# Fitting a nanobody to the exposed strands of YabP

An exposed stretch of β-strand poses a mixed chemical problem: its backbone offers hydrogen bonds, while its side chains can put greasy and charged groups side by side. This site on YabP, a sporulation protein from a Bacillota bacterium, combines strands and loops, with isoleucines and valines close to acidic residues.

Target: MKGVLLLDDKKVAGNKHEVVLLNRERLTVDGIINVESFDEHEAILETEAGVLEIRGRQLHVKELNVDVGSLIIEGFIQSLEYTAEPGSKRKGLFGRLLK

Starting nanobody: QVQLQESGGGLVQAGGSLRLSCAASGSIISGYNMGWYRQAPGKQRELVAHSNSNGVTIYADSVKGRFTISRDNAKNTVYLQMNSLKPEDTAVYYCNANGFRLGRPNAAYWGQGTQVTVSS

The predicted pose of the binder on its target:
């Protein structure tokens, strides 16, 4: 009976984060809080599930939907890595990346 | 609550320039991600330019190198400088402010739009 939902922060909607990678050429990401940086080789996204670092070549934004917090990136995707937990900032790495 | 008002649209010849303005009230834009979107008749609204609160900018491929988004925090205003305009840039241009993550009380705010028409 009480097995319906077990959630850490008791939120039902708006905490979802999905990543869909098609042929390593098209990446769809939702649950985006902020775009920390973006260029043709790297994207760093603050997401509901943590900070996501995407590396590749010829990366560009096909779509950014601010109403739902979703992003479509096209290019050649080499790696995806979560580099910080949800709610954390990459303070040390952020300082190095900006300097 | 943020209110947004676009201005600066109009009719311009291909190759020309326009500067759009988006005046914000009700909150300070420095804490918001700001952007410009456009919608042509019969098409879906599409990204033109995005400026997040930390200064990262993103442009649609179709406008990269021709359009520049900028902010003037003292005037609480966001701009879109549009150079080398083409007939396919014809659309209603909307300003957008988004403050926070999904599932939080801050929602996306949209202006009412300004028409840009580029004649050949």
């Amino acid at each position: 009976m009480k097995g319906v939902l077990l959630l850490d922060d008791k939120k039902v909607a708006g905490n979802k984060h999905e990543v869909v990678l098609l042929n390593r050429e098209r990446l769809t990401v939702d649950g985006i809080i902020n775009v920390e940086s973006f260029d043709e080789h790297e994207a760093i996204l603050e997401t509901e599930a943590g900070v996501l670092e995407i590396r590749g070549r010829q990366l560009h934004v096909k779509e950014l939907n601010v109403d739902v917090g979703s992003l479509i990136i096209e290019g050649f995707i080499q790696s995806l890595e979560y580099t910080a937990e949800p709610g954390s900032k990459r303070k040390g790495l952020f300082g190095r990346l900006l300097k | 609550q943020v209110q947004l008002q676009e201005s600066g649209g109009g009719l311009v010849q291909a190759g020309g320039s326009l500067r759009l303005s988006c005046a914000a009230s009700g909150s300070i834009i420095s804490g918001y991600n700001m952007g410009w979107y456009r919608q042509a008749p019969g098409k879906q609204r599409e990204l033109v330019a995005h400026s997040n609160s930390n200064g990262v900018t993103i442009y649609a491929d179709s406008v990269k190198g021709r359009f520049t988004i900028s902010r003037d925090n003292a005037k609480n205003t966001v701009y879109l400088q549009m150079n080398s305009l083409k007939p396919e840039d014809t659309a209603v241009y909307y300003c957008n402010a988004n403050g926070f993550r999904l599932g939080r009380p801050n929602a996306a705010y949209w202006g009412q739009g300004t028409q840009v028409t580029v004649s050949s």

Numbering is sequential along each chain, not an antibody scheme. All structures and affinity changes here come from computation, and none has been checked by measurement.

In the starting model, the binder's CDR2 meets target residues V35 to F38, V61 and L64. Its framework touches target H60, L64 and V66, and its CDR3 reaches I33 and E48. Each trial mutates the template, meaning the best design so far, and is compared with it.

## Trial 1: N52D, I58T, N96M

Predicted affinity is lower with these mutations. In CDR2, N52 hydrogen-bonds to the backbone of target V35, and I58 rests against V35, F38 and V61; N96 in CDR3 only grazes target V66. The variant cannot be placed reliably. Adding charge and removing hydrophobic surface may both hurt, but their effects cannot be separated.

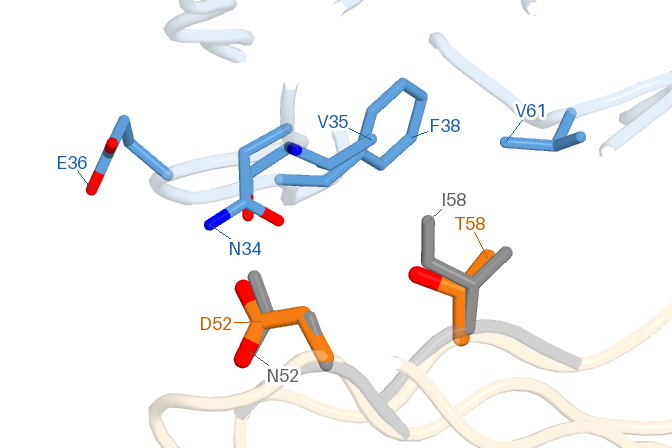
I58T and N52D overlaid on the earlier pose near target V35, F38 and V61, with old side chains gray, new ones orange and target residues blue. Here and below, any dashes link polar atoms that lie close in one sampled model; the discussion ignores those that don't recur across predictions.

## Trial 2: N52T, L102R

This pair gives higher predicted affinity and becomes the template. In CDR2, T52 trades a backbone hydrogen bond for side-chain contact with target V35. In CDR3, L102 only brushes target G69, whereas R102 forms a salt bridge with E46, hydrogen-bonds to the T47 backbone and lies against I33, P86 and G87.

Arginine's long stem and charged tip plausibly suit this mixed surface. However, the pose shifts and binder F100 also gains target I33, so credit is uncertain.

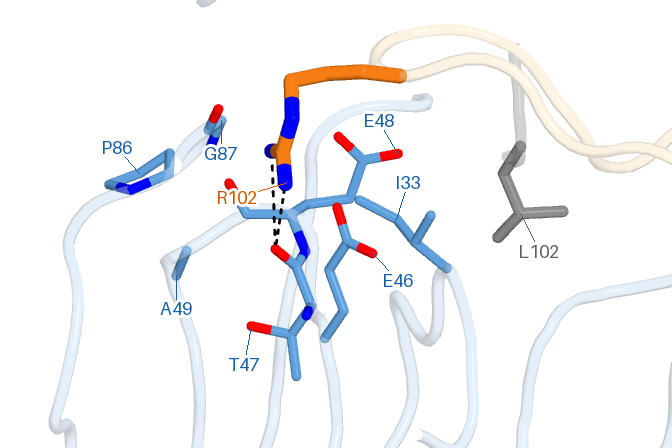
L102R near target I33, E46, T47 and P86, with the old binder overlaid on the new pose.

## Trial 3: F100L, R104G

The two CDR3 mutations leave predicted affinity lower. Template F100 contacts target I33, and R104 skims E48. With no dependable pose for the variant, contacts cannot explain the loss.

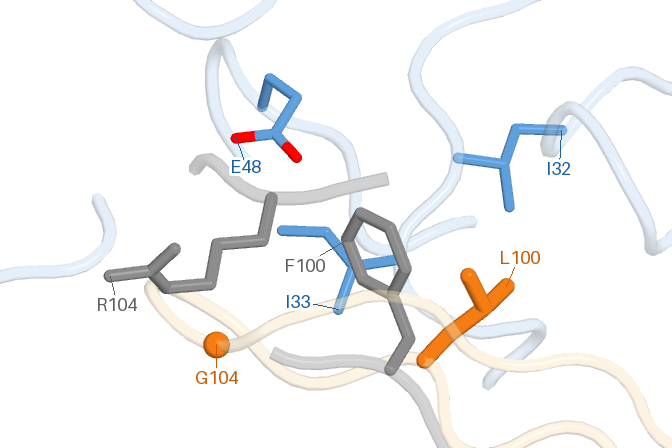
F100L and R104G beside target I32, I33 and E48.

## Trial 4: G99Q, F100L, A108S

Predicted affinity is higher, and all three CDR3 mutations carry forward. L100 reaches target I32 and V66 as well as I33, suggesting that a branched side chain fits this hydrophobic patch. Where A108 is marginal, S108 sits against target D67 and hydrogen-bonds to it. Position 99 makes no steady contact before or after.

The combination wins despite losing the T52 contact with target V35 and the hydrogen bonds from binder N33 and D61 to target N34 and H60.

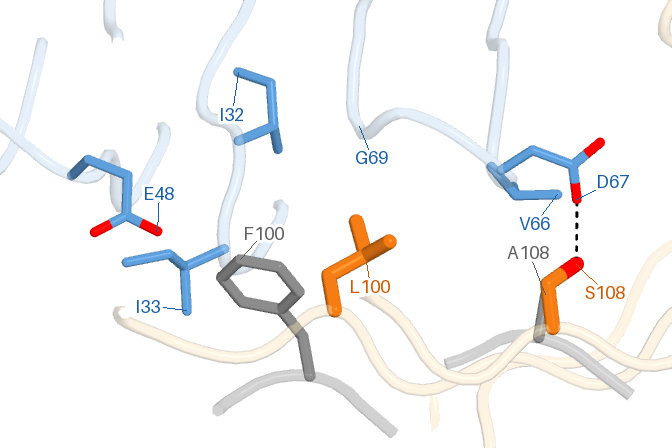
F100L and A108S with target I32, I33, V66 and D67.

## Trial 5: L100T, G103V, S108V

Here the result is lower predicted affinity. In CDR3, T100 hydrogen-bonds to the backbone of target I33 but gives up I32 and V66. V103 loses glycine's backbone bond to target E48, and V108 touches V66 and D67 without serine's hydrogen bond. Binder R102 also loses several contacts, so the damage may be spread across the loop.

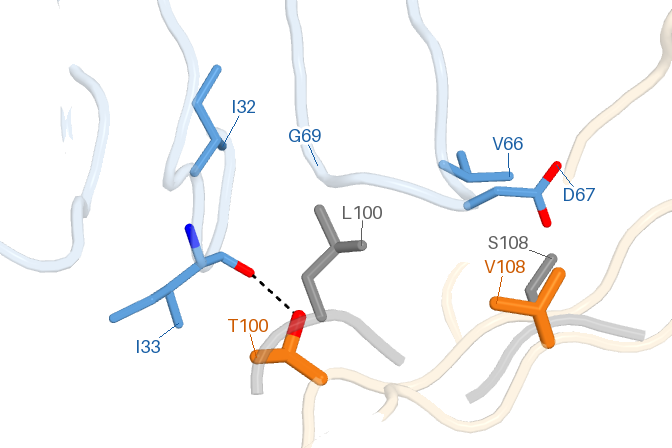
L100T and S108V near target I32, I33, V66 and D67.

## Trial 6: R104G

On its own, R104G yields higher predicted affinity and joins the template. This CDR3 arginine has no steady partner, and glycine only grazes target A13. Contacts explain little, though glycine may let the loop bend more comfortably.

Both mutations from trial 3 are now in the template, so a losing combination need not rule out its parts in another background.

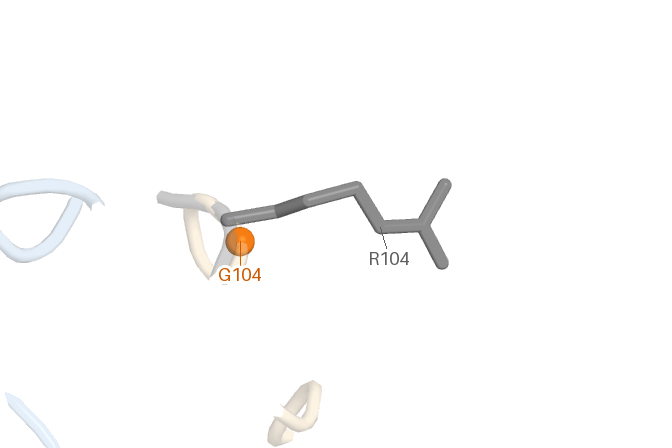
R104G with the old binder overlaid on the new pose and no target residue near enough to draw.

## Trial 7: P105V, S108D

Predicted affinity is much lower for this CDR3 pair. V105 loses proline's faint contact with target K11. D108 replaces the hydrogen bond to target D67 with a negative charge close to that acid. Repulsion is a likely cause, although removing proline could also alter the loop.

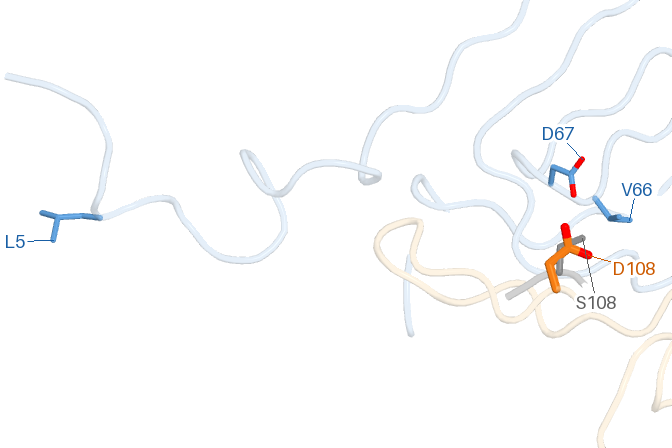
S108D beside target V66 and D67.

## Trial 8: R101G, S108A

These CDR3 mutations also give much lower predicted affinity. Position 101 is peripheral to target I33 with either residue. A108 touches target V66 but has no hydroxyl to offer D67. The pose shifts, binder L100 leaves target I32 and I33, and R102 loses its salt bridge to E46, suggesting a wider disturbance of the loop.

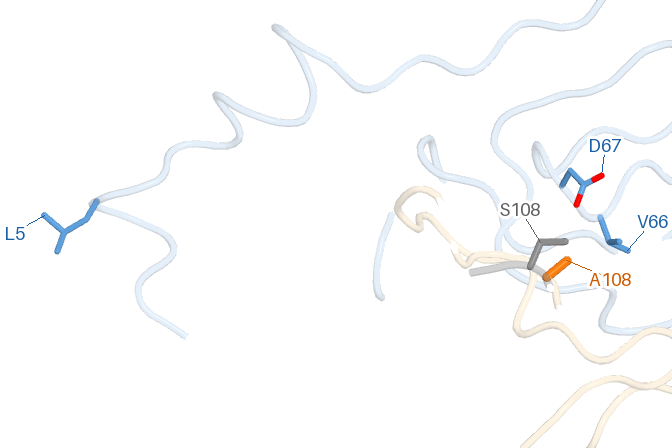
S108A next to target V66 and D67.

## Trial 9: N106Y

Tyrosine at this CDR3 position makes predicted affinity lower. N106 only skirts target V66 to G69, whereas Y106 lies against D67, V68 and G69 and hydrogen-bonds to the backbones of I32 and G69. Meanwhile, binder L100 loses target I32 and V66. The ring's new contacts may come at the expense of more valuable ones.

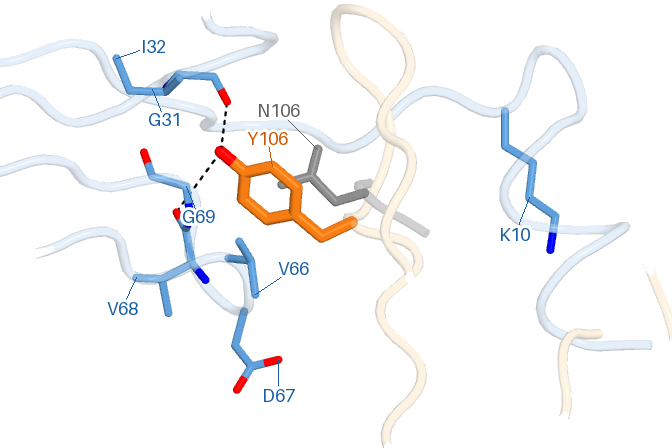
N106Y among target I32, D67, V68 and G69.

## Trial 10: R101I, P105R

The outcome for this CDR3 pair is lower predicted affinity. I101, like arginine, only brushes target I33 and E48. R105 loses proline's light touch on target K11, while binder L100 gains G69. These small contact changes do not explain the decline.

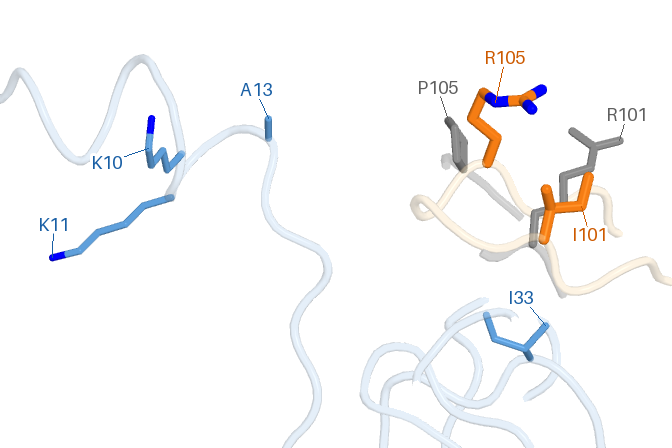
P105R and R101I near target K11, A13 and I33.

## Trial 11: G31I

Predicted affinity is essentially unchanged, and the template stays. Neither residue at this CDR1 position has a steady target contact, so the added hydrophobic surface apparently goes unused.

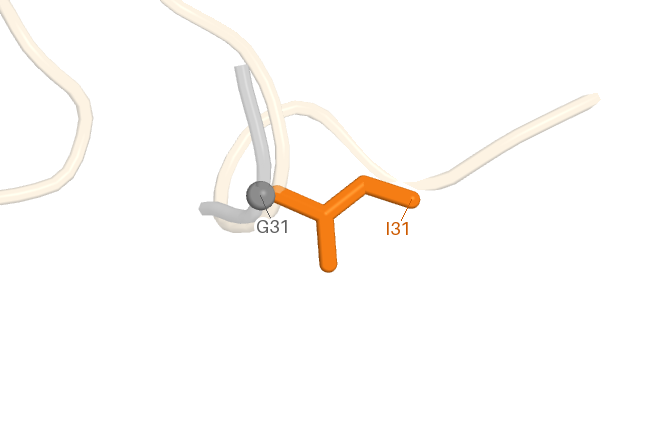
G31I, with no target residue within drawing range.

## Trial 12: N98I, R101K

Together, these CDR3 mutations produce lower predicted affinity. I98 keeps asparagine's contact with target V66, while K101 loses arginine's faint ones. The pose shifts, and binder L100 lets go of target I32, I33 and V66. Hydrogen bonds gained with target N34, E36 and H60 apparently do not compensate.

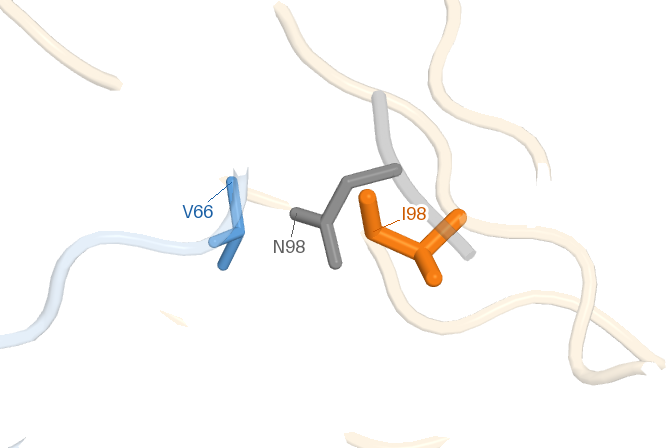
N98I beside target V66.

## Trial 13: G31I, T52A, A107V

With one mutation in each CDR, predicted affinity stays about level, and none is kept. Positions 31 and 107 have no steady target contact before or after. A52 loses threonine's slight contact with target N34 and V35, while binder N54 gains a bond to the V35 backbone. T52 seems to contribute little in this template.

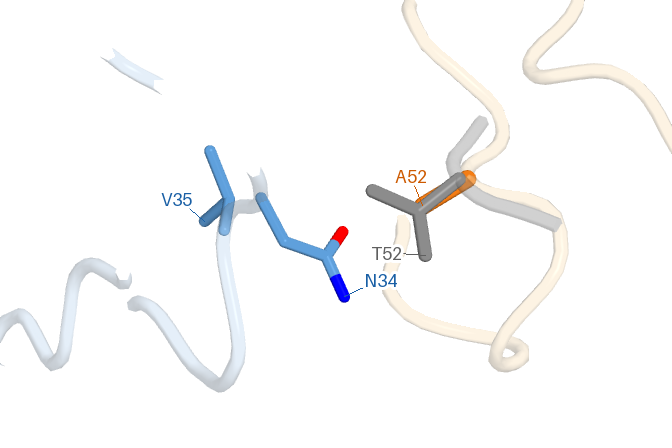
T52A near target N34 and V35.

## Trial 14: I58F

Enlarging this CDR2 residue leads to lower predicted affinity. F58 retains isoleucine's contacts with target V35 and V61 and adds L64, but binder W110 loses a hydrogen bond to target D67. The ring may subtly change how the nanobody sits.

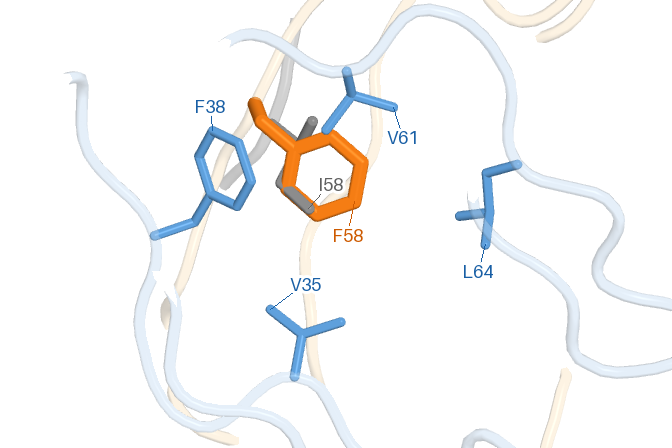
I58F with target V35, V61 and L64.

## Trial 15: V56F, S108K

Much lower predicted affinity follows these mutations. In CDR2, F56 contacts target F38 in place of valine's partner, S37. In CDR3, K108 loses target D67 and only grazes V66, so opposite charges do not guarantee a salt bridge. The pose shifts, separating binder Y37, I58 and D61 from target L64, V35 and H60, respectively. Either larger side chain could be responsible.

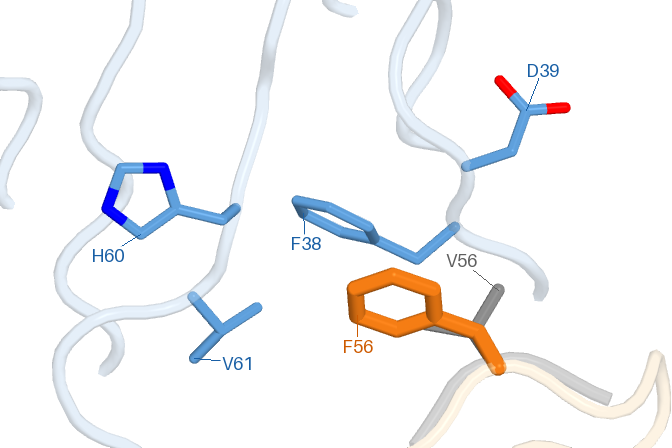
V56F near target F38, H60 and V61, with the old binder overlaid on the new pose.

## Trial 16: N98L

This single CDR3 mutation makes predicted affinity much lower. L98 still contacts target V66, but binder L100 loses that residue and S108 loses D67. With trial 12, this suggests that N98 helps position its neighbours in a way that branched hydrophobic residues do not.

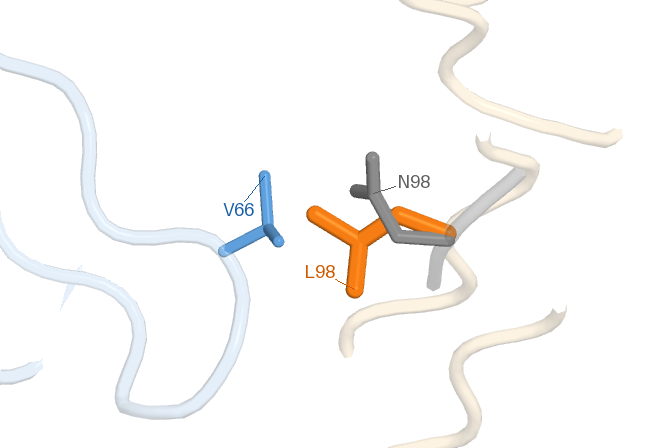
N98L next to target V66.

## Trial 17: I58K, L100V, G104K

For this combination, predicted affinity is much lower. I58K puts a charge where CDR2 meets target V35 and V61. In CDR3, L100V shortens the side chain serving target I32, I33 and V66, and G104K restores a long basic residue near A13. Each could hurt, but the variant's placement is too uncertain to tell.

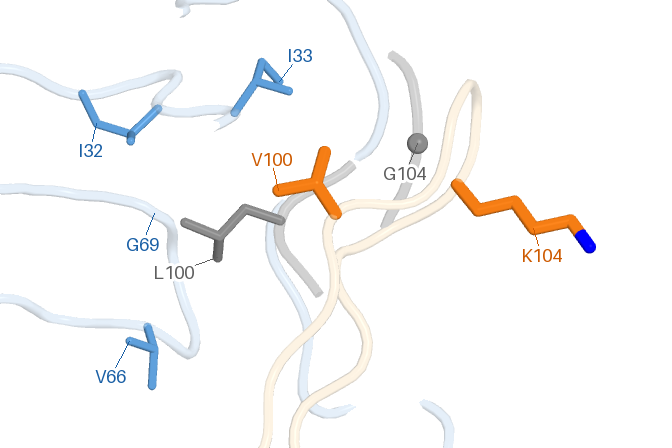
L100V and G104K overlaid on the earlier pose near target I32, I33 and V66.

## What the predictions favor at this site

The best design comes from trial 6 and carries N52T, G99Q, F100L, L102R, R104G and A108S. Its predicted affinity is much higher than that of the starting nanobody, with moderate confidence in the modelled interface.

Final nanobody: QVQLQESGGGLVQAGGSLRLSCAASGSIISGYNMGWYRQAPGKQRELVAHSTSNGVTIYADSVKGRFTISRDNAKNTVYLQMNSLKPEDTAVYYCNANQLRRGGPNASYWGQGTQVTVSS

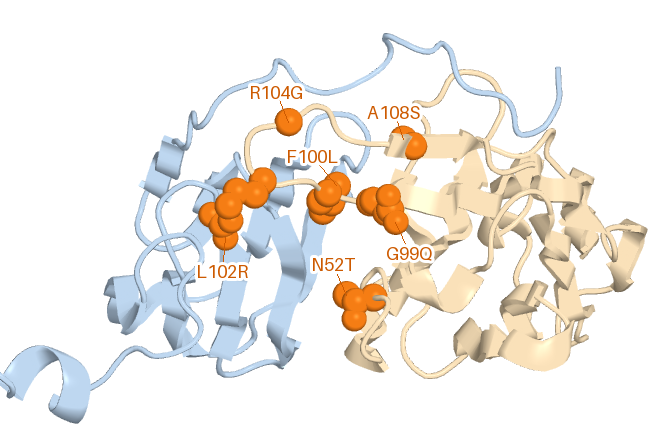
The whole final complex, with the target pale blue, the binder pale orange and side chains that differ from the start as orange spheres.

The predictions favor medium-sized aliphatic side chains on the hydrophobic patches: binder L100 against target I32, I33 and V66, and binder I58 against V35 and V61. Framework Y37 and CDR2 H50 support these by holding target L64.

For the acidic residues, they favor a long cation at binder position 102, reaching target E46, and a small hydroxyl at 108, sharing target D67 with W110. Both preferences come from combined mutations. CDR3 also does best with asparagine at 98 and glycine at 104, and the backbone of G103 bonds to target G14 and E48.

The models argue against negative charge beside target D67, branched hydrophobic residues at binder position 98, and aromatic rings at 58 or 106. Extra contacts are a poor trade here when they pull binder L100, R102 or S108 away from their partners.